The target is an XRE-family helix-turn-helix DNA-binding transcriptional regulator from Bacillaceae.

Target sequence: MKGFLVVGVESINRGDIMLKSNIGEIIKNSPYRRDYIEKHMEVSTNTLSNWCRGKTTPKAEDLFKLAKLLGKSVDELYEYTED

Starting antibody Fv, with each chain numbered sequentially: VH: EVQLVESGGGLVQPGGSLRLSCAASGFTLRFYFINWVRQAPGKGLEWVGEISSKIYDGTTHYAESVKGRFTISRDDSKNSLYLQMNSLKTEDTAVYYCARATYERSADGWILTLGDPWGQGTTVTVSS VL: DIVMTQTPLSLSVTPGQPASISCKSSQSLTESDGSPTLNWVLQKPGQSPQRLIYEVSKRDSGVPDRFSGSGSGTDFTLKISRVEAEDVGVYYCMQYFGFATFGQGTKLEIK

The predicted pose of the binder on its target:
Amino acid sequence: MKGFLVVGVESINRGDIMLKSNIGEIIKNSPYRRDYIEKHMEVSTNTLSNWCRGKTTPKAEDLFKLAKLLGKSVDELYEYTED
Amino acid sequence: EVQLVESGGGLVQPGGSLRLSCAASGFTLRFYFINWVRQAPGKGLEWVGEISSKIYDGTTHYAESVKGRFTISRDDSKNSLYLQMNSLKTEDTAVYYCARATYERSADGWILTLGDPWGQGTTVTVSS
Amino acid sequence: DIVMTQTPLSLSVTPGQPASISCKSSQSLTESDGSPTLNWVLQKPGQSPQRLIYEVSKRDSGVPDRFSGSGSGTDFTLKISRVEAEDVGVYYCMQYFGFATFGQGTKLEIK
Repeated sequence: MKGFLVVGVESINRGDIMLKSNIGEIIKNSPYRRDYIEKHMEVSTNTLSNWCRGKTTPKAEDLFKLAKLLGKSVDELYEYTED
Repeated sequence: EVQLVESGGGLVQPGGSLRLSCAASGFTLRFYFINWVRQAPGKGLEWVGEISSKIYDGTTHYAESVKGRFTISRDDSKNSLYLQMNSLKTEDTAVYYCARATYERSADGWILTLGDPWGQGTTVTVSS
Repeated sequence: DIVMTQTPLSLSVTPGQPASISCKSSQSLTESDGSPTLNWVLQKPGQSPQRLIYEVSKRDSGVPDRFSGSGSGTDFTLKISRVEAEDVGVYYCMQYFGFATFGQGTKLEIK
């Protein structure tokens, strides 16, 4: 089963709704270095990179922990879109 | 039918340049993460680089062995991806493939999974 | 980089007999408690790579059920319950948890 629904004027694969990660942008504008966040979150460099690049999503516990660390809401970490 | 077709391979001397193309059909290329992977004669598969989808601004990443020499770009009007290869070395001799990554449902959300599909490859030979 | 190590690098199998290929990663592929991003790819002689299995154990469309994948953490296995002549080629494990990396390949031949 194959297909994409891509955000904006595009389509996304089956499963169909895409969360755009804002984690990378928020971390870039934060006072924290990535290695500090990795240590605090107890995750590998690859895991944090994947969250920033939209390759994977944090599980619920990690999502809220990260939001608290960065002083953001979960809704600020992700943009839910359908088009 | 979803396809990727590479082209632009050929014979080039060391220090030269070559531009490969990866043309997509059956889907809109800019909406996907695409990877370049190469295979030297008689050797295994080696990752070359990746371009993210347009929603992530087409951000690129490269294997250390090609960083600074290779550039991935996208031309939305032609539904095509390019690999610009500069300062070529004999070690760059390989068949070059592009491969699409797609999102699949996983236990904790969505996960990006590579290889749906692979292209058929284009051959680059770097020799004196 | 995540290093993927395959064993064996070569197999010679009598038709109808089973085959098993091991793949080990230099770090866990399941840190987020989700499905591991471990794929198996077959390259038949003279052909481009084609994905057989994604997420450790999920078969791509058209892949016969004699192919099965298993594993977790750092240890993964591809099994072919009964090898057929059409199964010849080089099998690669690959991960996409980080930037893609591939095992060395396992060449499967028929005796």

Every structure and every change in binding described here is a computed prediction, not a measurement.

Step 1. What is the net effect on binding when the starting design takes heavy Glu50Tyr and light Glu31Asn?

Prediction: A net loss. Heavy Glu50, in CDR-H2, forms a salt bridge with target Arg53, while light Glu31, in CDR-L1, hydrogen-bonds to target Ser44 and Thr47. Both replacements remove a negative charge, and tyrosine cannot supply the salt bridge. That is a likely cost, but the variant cannot be placed reliably and the two effects cannot be separated. The start remains the working design.

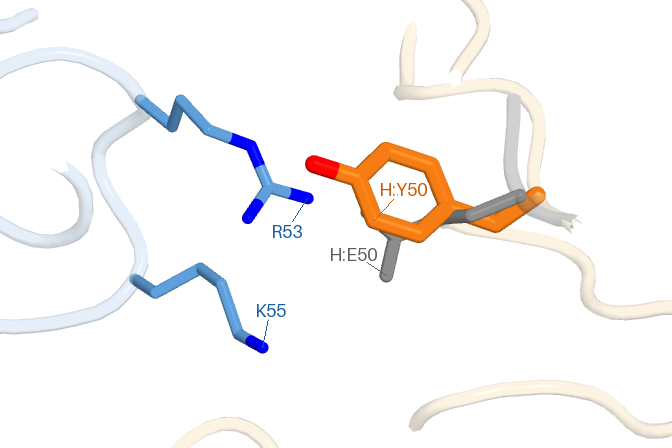
Heavy Glu50Tyr laid onto the earlier pose near target Arg53 and Lys55, with the old side chain gray, the new one orange and target residues blue. In every panel, a dashed line is a polar contact in that particular model; the text follows the consensus of the predictions, so the two can differ.

Step 2. Would the heavy Trp110Glu variant outcompete the working design for the target?

Prediction: No, plausibly it would lose. Heavy Trp110, in CDR-H3, only grazes target Lys55, Thr56 and Thr57, and the glutamate's position is uncertain. Such faint contacts explain little, though the loop may need an aromatic ring here. Tryptophan stays.

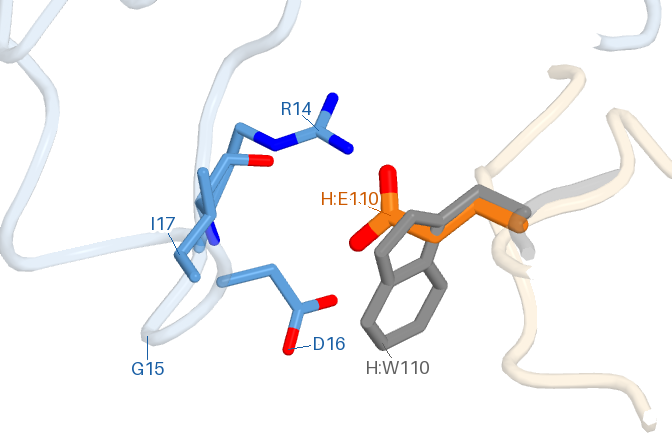
Heavy Trp110Glu with target Arg14, Gly15, Asp16 and Ile17.

Step 3. Would heavy Tyr103Phe be a gain or a loss for binding?

Prediction: A loss. Heavy Tyr103, in CDR-H3, hydrogen-bonds to the backbone of target Gly54. Phenylalanine keeps the ring but lacks the hydroxyl, so the missing bond is the likely cause, although no dependable model of the variant confirms it. Tyrosine is retained.

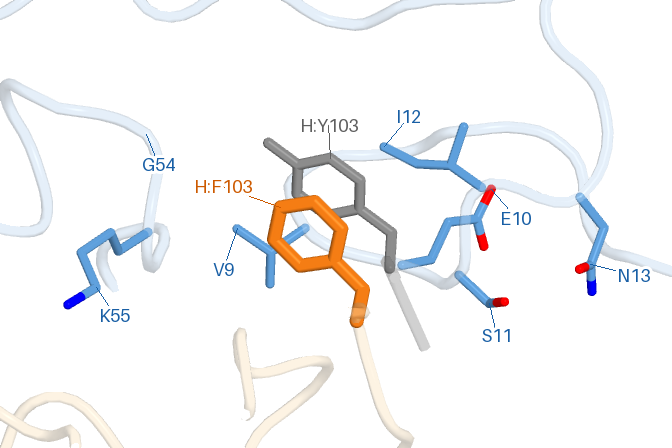
Heavy Tyr103Phe with target Val9 through Asn13, Gly54 and Lys55.

Step 4. Is the combined effect of heavy Phe31Leu, Phe33Asn and Asp116Thr on affinity enhancing, neutral or detrimental?

Prediction: Detrimental. In CDR-H1, heavy Phe31 rests against target Glu10 and heavy Phe33 brushes target Arg53. Heavy Asp116, in CDR-H3, has no lasting contact. The variant loses two rings and a charge at once and yields no clear binding geometry, so the cause stays open. All three replacements are dropped.

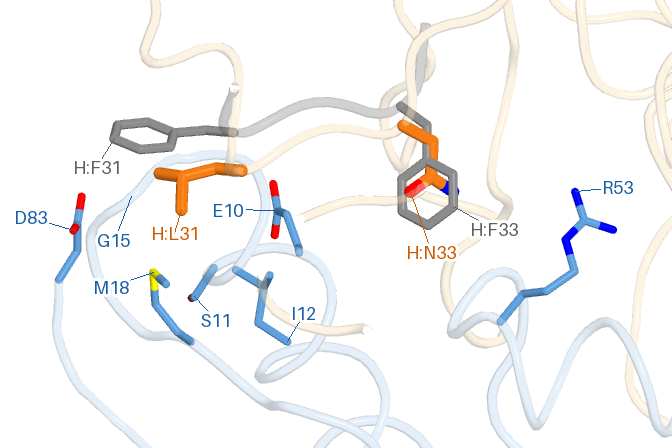
Heavy Phe31Leu and Phe33Asn with target residues including Glu10, Gly15 and Arg53.

Step 5. What is the net effect on binding of heavy Phe31Asn together with light Pro36Trp?

Prediction: A net gain. Heavy position 31 gives up its packing against target Glu10, and the smaller, polar asparagine just reaches target Gly15. Light position 36, in CDR-L1, makes no stable contact with either side chain. Elsewhere, heavy Tyr32 gains a hydrogen bond to the backbone of target Gly15, and heavy Asp108 settles against target Lys59. The benefit may therefore be indirect, and belongs to the pair. Both enter the working design.

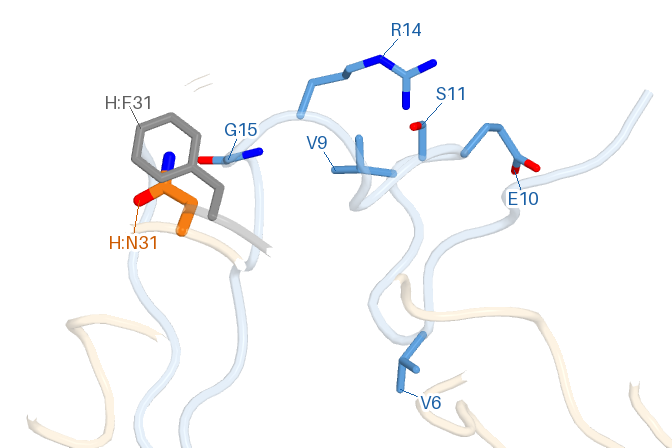
Heavy Phe31Asn with target residues including Glu10, Arg14 and Gly15.

Step 6. Would a variant with light Asp60Trp and Phe99Glu outcompete the working design?

Prediction: No, it would probably lose. Light Asp60, in CDR-L2, has no regular target partner, whereas light Phe99, in CDR-L3, lies against target Arg53. Glutamate could in principle pair with arginine, but it removes the flat surface that suits a guanidinium group. The variant's contacts are unresolved, and either replacement could be responsible. Neither is kept.

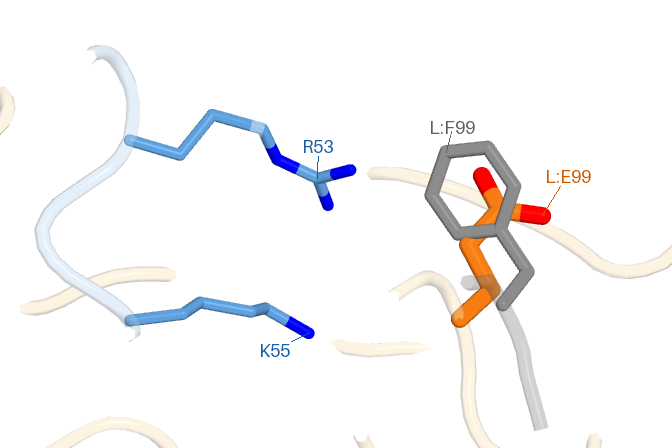
Light Phe99Glu with target Arg53 and Lys55.

Step 7. Would heavy Tyr56His and Leu112Lys, with light Gly98Leu, be a gain or a loss for binding?

Prediction: A large loss. Heavy Tyr56, in CDR-H2, covers target Lys20, Ser21, Arg53 and Gly54 and hydrogen-bonds to the serine's backbone. Heavy Leu112, in CDR-H3, lies along target Lys55 and pairs with it backbone to backbone. The backbone of light Gly98, in CDR-L3, bonds to the same lysine.

With no trustworthy structure for the variant, the reasons are inferences: histidine has a shorter reach, the new lysine puts like charges together, and leucine may crowd the space left by glycine. The working design is unchanged.

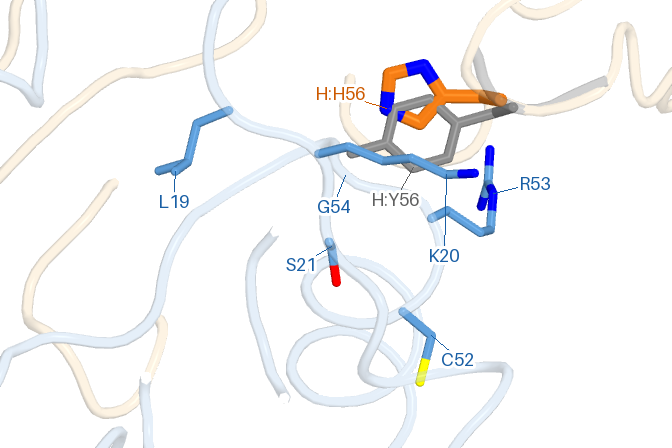
Heavy Tyr56His laid onto the earlier pose, with target Leu19 through Ser21 and Cys52 through Gly54.

Step 8. How do heavy Asp108Gly, light Asp33Ser and light Tyr96Phe together affect affinity: enhancing, neutral or detrimental?

Prediction: Neutral. In CDR-H3, heavy Asp108 leans on target Lys59, while glycine only skims target Thr57, Pro58 and Lys59. Light position 33, in CDR-L1, stays at the fringe of that lysine. Light Phe96, in CDR-L3, preserves the tyrosine's packing against target Lys55 but not its backbone hydrogen bond, and heavy Tyr103 loses contact with target Ile17. These losses seem tolerable or offset, and the set is not adopted.

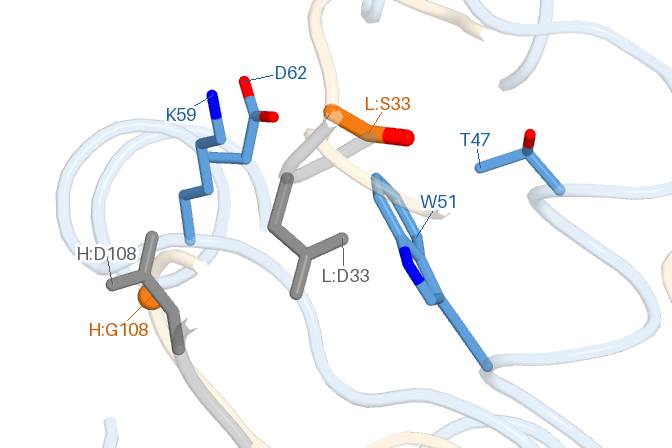
Heavy Asp108Gly and light Asp33Ser with target Thr47, Trp51, Lys59 and Asp62.

Step 9. What is the net effect on binding when the working design takes heavy Glu50Asp?

Prediction: No net effect. Aspartate is one carbon shorter but still forms the salt bridge with target Arg53, and heavy Phe33 now packs against that arginine too. Charge appears to matter more here than exact length. Glutamate stays.

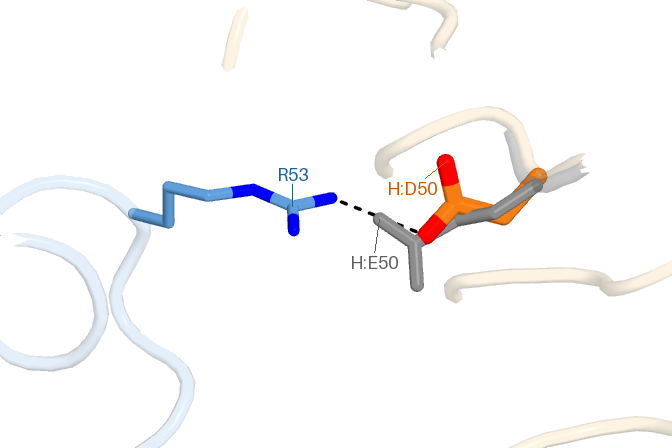
Heavy Glu50Asp with target Arg53.

Step 10. Would a variant with heavy Tyr103Leu and Arg105Lys outcompete the working design?

Prediction: No, plausibly it would lose by a wide margin. Heavy Tyr103 contacts target Ile17 and bonds to the backbone of target Gly54, whereas heavy Arg105, also in CDR-H3, scarcely reaches target Glu10. Lysine conserves the charge, but leucine has neither ring nor hydroxyl. Step 3 makes the lost tyrosine the stronger suspect, though this pair gives no reliable pose and does not isolate it. Both are discarded.

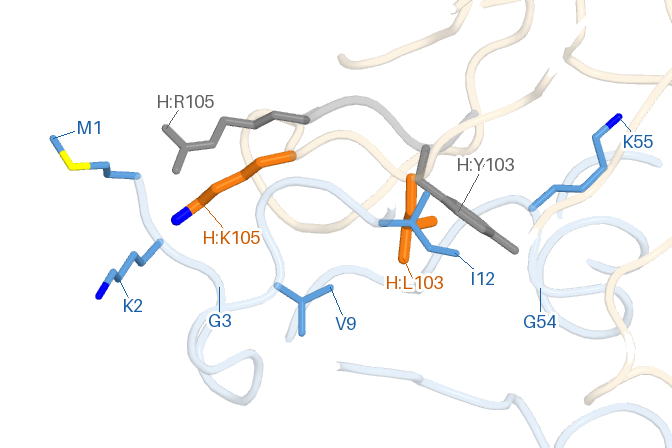
Heavy Tyr103Leu and Arg105Lys with target residues including Val9, Ile12, Gly54 and Lys55.

Step 11. Would heavy Ile111Gln be a gain or a loss for binding?

Prediction: Neither one. Heavy Ile111, in CDR-H3, sits against target Thr56, and the more polar glutamine makes only glancing contact with target Lys55 and Thr56. Heavy Tyr32 also lets go of target Gly15, and heavy Tyr103 of target Ile17. The contacts do not explain why this carries no evident cost. Isoleucine is retained.

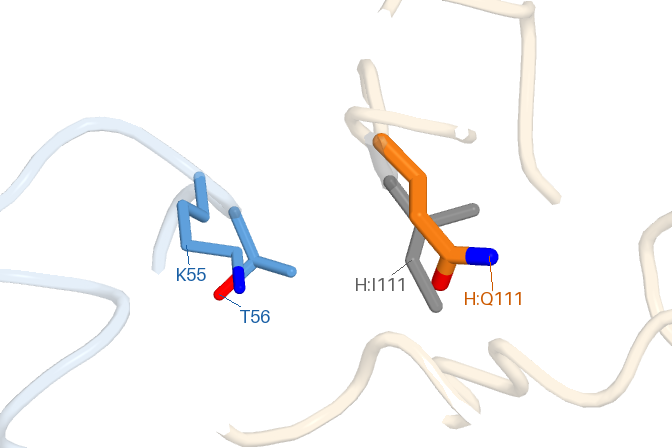
Heavy Ile111Gln with target Lys55 and Thr56.

Step 12. Are heavy Phe33Tyr, Tyr103Arg and Asp108Gly, taken together, enhancing, neutral or detrimental for affinity?

Prediction: Neutral, although the binder shifts on the target. Heavy Tyr33 adds a hydrogen bond to the backbone of target Arg53. Heavy Arg103 trades the tyrosine's contacts for packing and backbone pairing with target Arg14, a bond to the backbone of target Gly15 and a salt bridge with target Asp16. Heavy Asn31 and Ser53 also engage that aspartate.

Against this, heavy position 108 leaves target Lys59 and heavy Tyr32 loses its bond to target Gly15. Gains and losses may cancel, with arginine finding polar partners that phenylalanine and leucine side chains cannot. Nothing is carried forward.

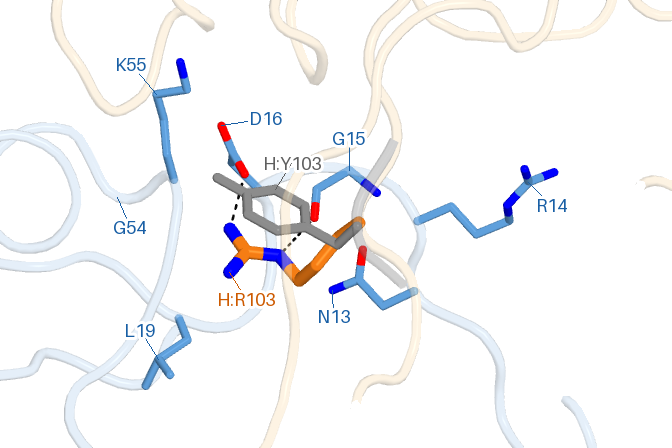
Heavy Tyr103Arg with target Asn13 through Asp16, Leu19, Gly54 and Lys55.

Step 13. What is the net effect on binding of light Asp60Trp alone?

Prediction: A net loss. The aspartate has no persistent target contact and the variant's placement is uncertain, so contacts offer no explanation. A bulky, uncharged ring might disturb CDR-L2 or its surroundings. The result also means that the loss in step 6 cannot be pinned on light Phe99Glu. Aspartate stays.

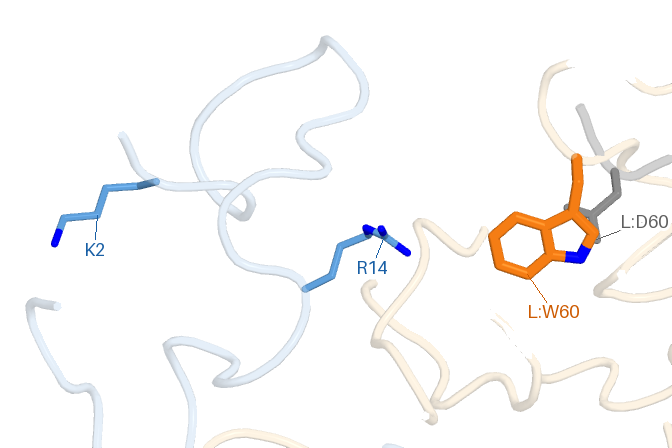
Light Asp60Trp with target Lys2 and Arg14.

Step 14. Would a variant with only heavy Phe33Tyr outcompete the working design?

Prediction: Yes, plausibly it would. Phenylalanine merely brushes target Arg53 and Lys55, while tyrosine hydrogen-bonds to the arginine's backbone, as in step 12. Heavy Trp110 also gains contact with target Val7. The added hydroxyl seems to turn a loosely placed ring into a specific anchor. Heavy Tyr33 joins the working design.

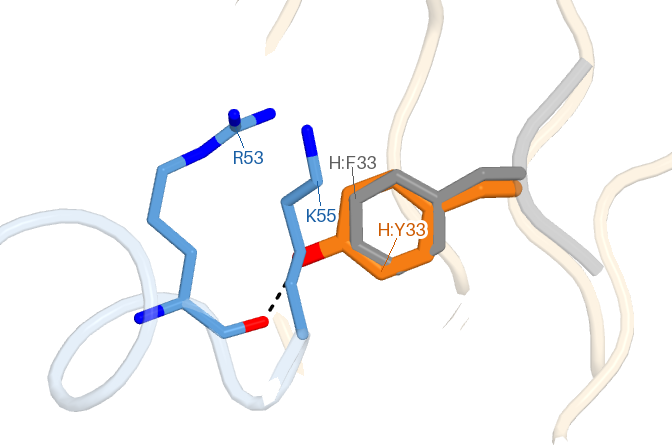
Heavy Phe33Tyr with target Arg53 and Lys55.

Step 15. Would heavy Asp116Ala be a gain or a loss for binding?

Prediction: Neither one. Aspartate and alanine both lack a steady target contact, which suggests that the charge contributes little in this pose. Heavy Trp110 slips away from target Val7 without apparent penalty. The working design keeps aspartate.

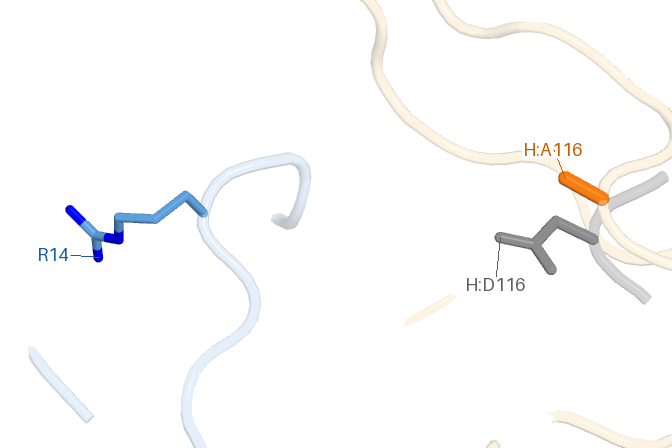
Heavy Asp116Ala with target Arg14.

Step 16. Is the effect of heavy Arg105Tyr plus Trp110Tyr on affinity enhancing, neutral or detrimental?

Prediction: Enhancing. Heavy position 105 stays peripheral, moving from the edge of target Val7 to that of target Ile17, Met18 and Leu19. Where heavy Trp110 rests on target Leu5 and Val7, heavy Tyr110 nestles among target Leu19 and Gly54 through Thr57. Its hydroxyl bonds to the backbone of target Leu19, and its own backbone bonds to target Thr57.

Light Glu31 meanwhile gains a bond to target Ser44 and loses contacts with target Asn50 and Thr56. The slimmer ring at heavy position 110 offers a plausible explanation, but neither replacement is tested alone. Both are carried forward.

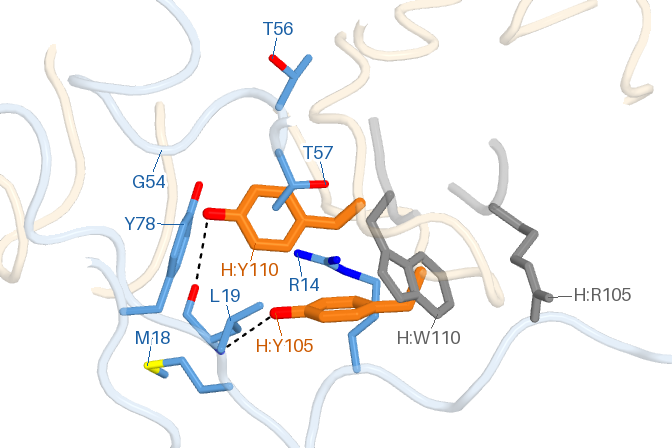
Heavy Trp110Tyr and Arg105Tyr with target residues including Met18, Leu19, Gly54, Thr56 and Thr57.

Step 17. What is the net effect on binding when the working design takes heavy Tyr56Gln and Ile111Ser?

Prediction: A large net loss. Heavy Gln56 keeps the hydrogen bond to the backbone of target Ser21 and still meets target Lys20 and Gly54, but no longer packs against target Ser21 or Arg53. Heavy Ser111 hardly reaches target Thr56, and heavy Tyr110 loses its bond to target Leu19.

A new salt bridge from heavy Asp57 to target Lys20 and a hydrogen bond from light Gln27 to target Asn46 do not compensate. Since heavy position 111 tolerates glutamine, the missing ring may matter more, although serine is not tested separately. Neither replacement is kept.

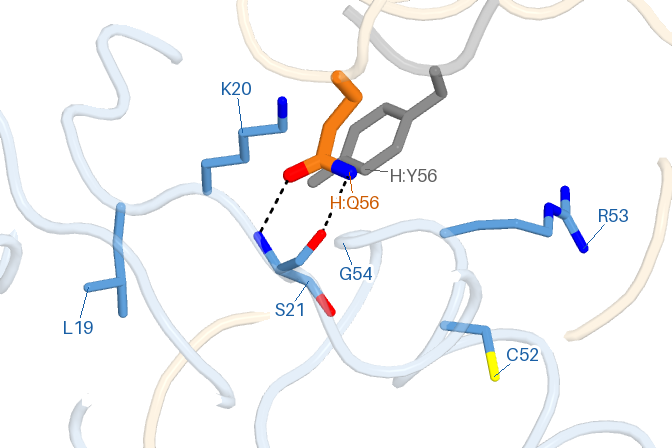
Heavy Tyr56Gln with target Leu19 through Ser21 and Cys52 through Gly54.

Step 18. Would a variant with heavy Tyr105Arg, heavy Asp108Gly and light Trp36Pro outcompete the working design?

Prediction: Yes, plausibly by a wide margin. Heavy Arg105 and light Pro36 restore the starting residues, and neither holds on to the target. Heavy Gly108 skims target Thr57, Pro58 and Lys59, where aspartate grazes only the threonine.

The larger changes lie elsewhere, as the binder repositions. Heavy Glu104 and Asp116 form salt bridges with target Arg14, and heavy Tyr32 hydrogen-bonds to target Asn13. Heavy Tyr110 gives up its bond to target Leu19 and its packing against target Gly54 and Lys55. Glycine's flexibility may help CDR-H3 rearrange, but it also appears in two neutral variants, so credit goes to the combination. All three replacements are kept.

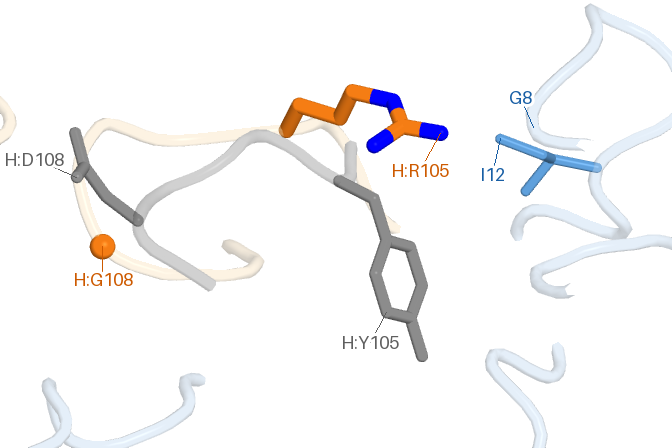
Heavy Tyr105Arg and Asp108Gly, with the old binder laid onto the new pose, near target Gly8 and Ile12.

Which design comes out best overall?

The design from step 18 does, and it is predicted to bind far better than the start. It carries heavy Phe31Asn, Phe33Tyr, Asp108Gly and Trp110Tyr, with the light chain back at its starting sequence.

Final sequence: VH: EVQLVESGGGLVQPGGSLRLSCAASGFTLRNYYINWVRQAPGKGLEWVGEISSKIYDGTTHYAESVKGRFTISRDDSKNSLYLQMNSLKTEDTAVYYCARATYERSAGGYILTLGDPWGQGTTVTVSS VL: DIVMTQTPLSLSVTPGQPASISCKSSQSLTESDGSPTLNWVLQKPGQSPQRLIYEVSKRDSGVPDRFSGSGSGTDFTLKISRVEAEDVGVYYCMQYFGFATFGQGTKLEIK

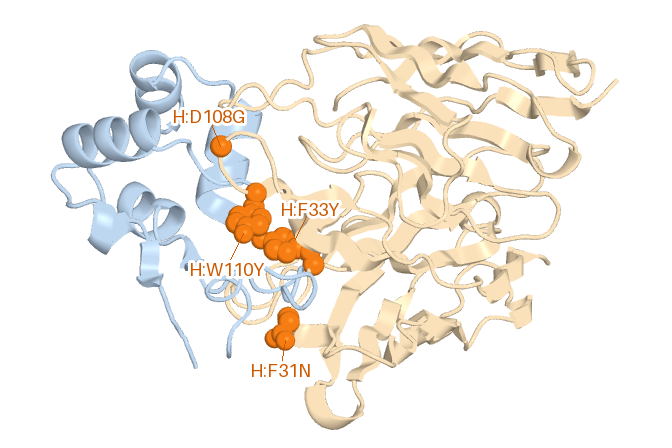
The whole final complex, with the target pale blue, the binder pale orange and side chains that differ from the start as orange spheres.

What does this target want from a binder?

The predictions favor tyrosines that combine ring packing with a hydrogen bond to the target's backbone: heavy Tyr33 to target Arg53, heavy Tyr56 to target Ser21 and heavy Tyr103 to target Gly54. Single replacements support the hydroxyl at heavy positions 33 and 103. An aromatic residue also appears to suit heavy position 110, where tyrosine finally rests on target Ile17 and pairs its backbone with target Thr57.

They also favor acidic side chains facing the target's arginines: glutamate or aspartate at heavy position 50 for target Arg53 and, in the final pose, heavy Glu104 and Asp116 for target Arg14. Heavy Arg100 and light Arg51 lie close to that same Arg14, a possible repulsion that remains untested. The backbones of heavy Leu112, light Tyr96 and light Gly98 hold target Lys55, while light Glu31 supplies hydrogen bonds to target Thr47, Asn50 and Thr56.

The predictions disfavor phenylalanine at heavy position 103, glutamate at heavy position 110 and tryptophan at light position 60, each tested alone. The largest predicted losses come from combinations that replace heavy Tyr56 or put leucine in place of heavy Tyr103, so the favored course is to preserve those tyrosines, ring and hydroxyl together.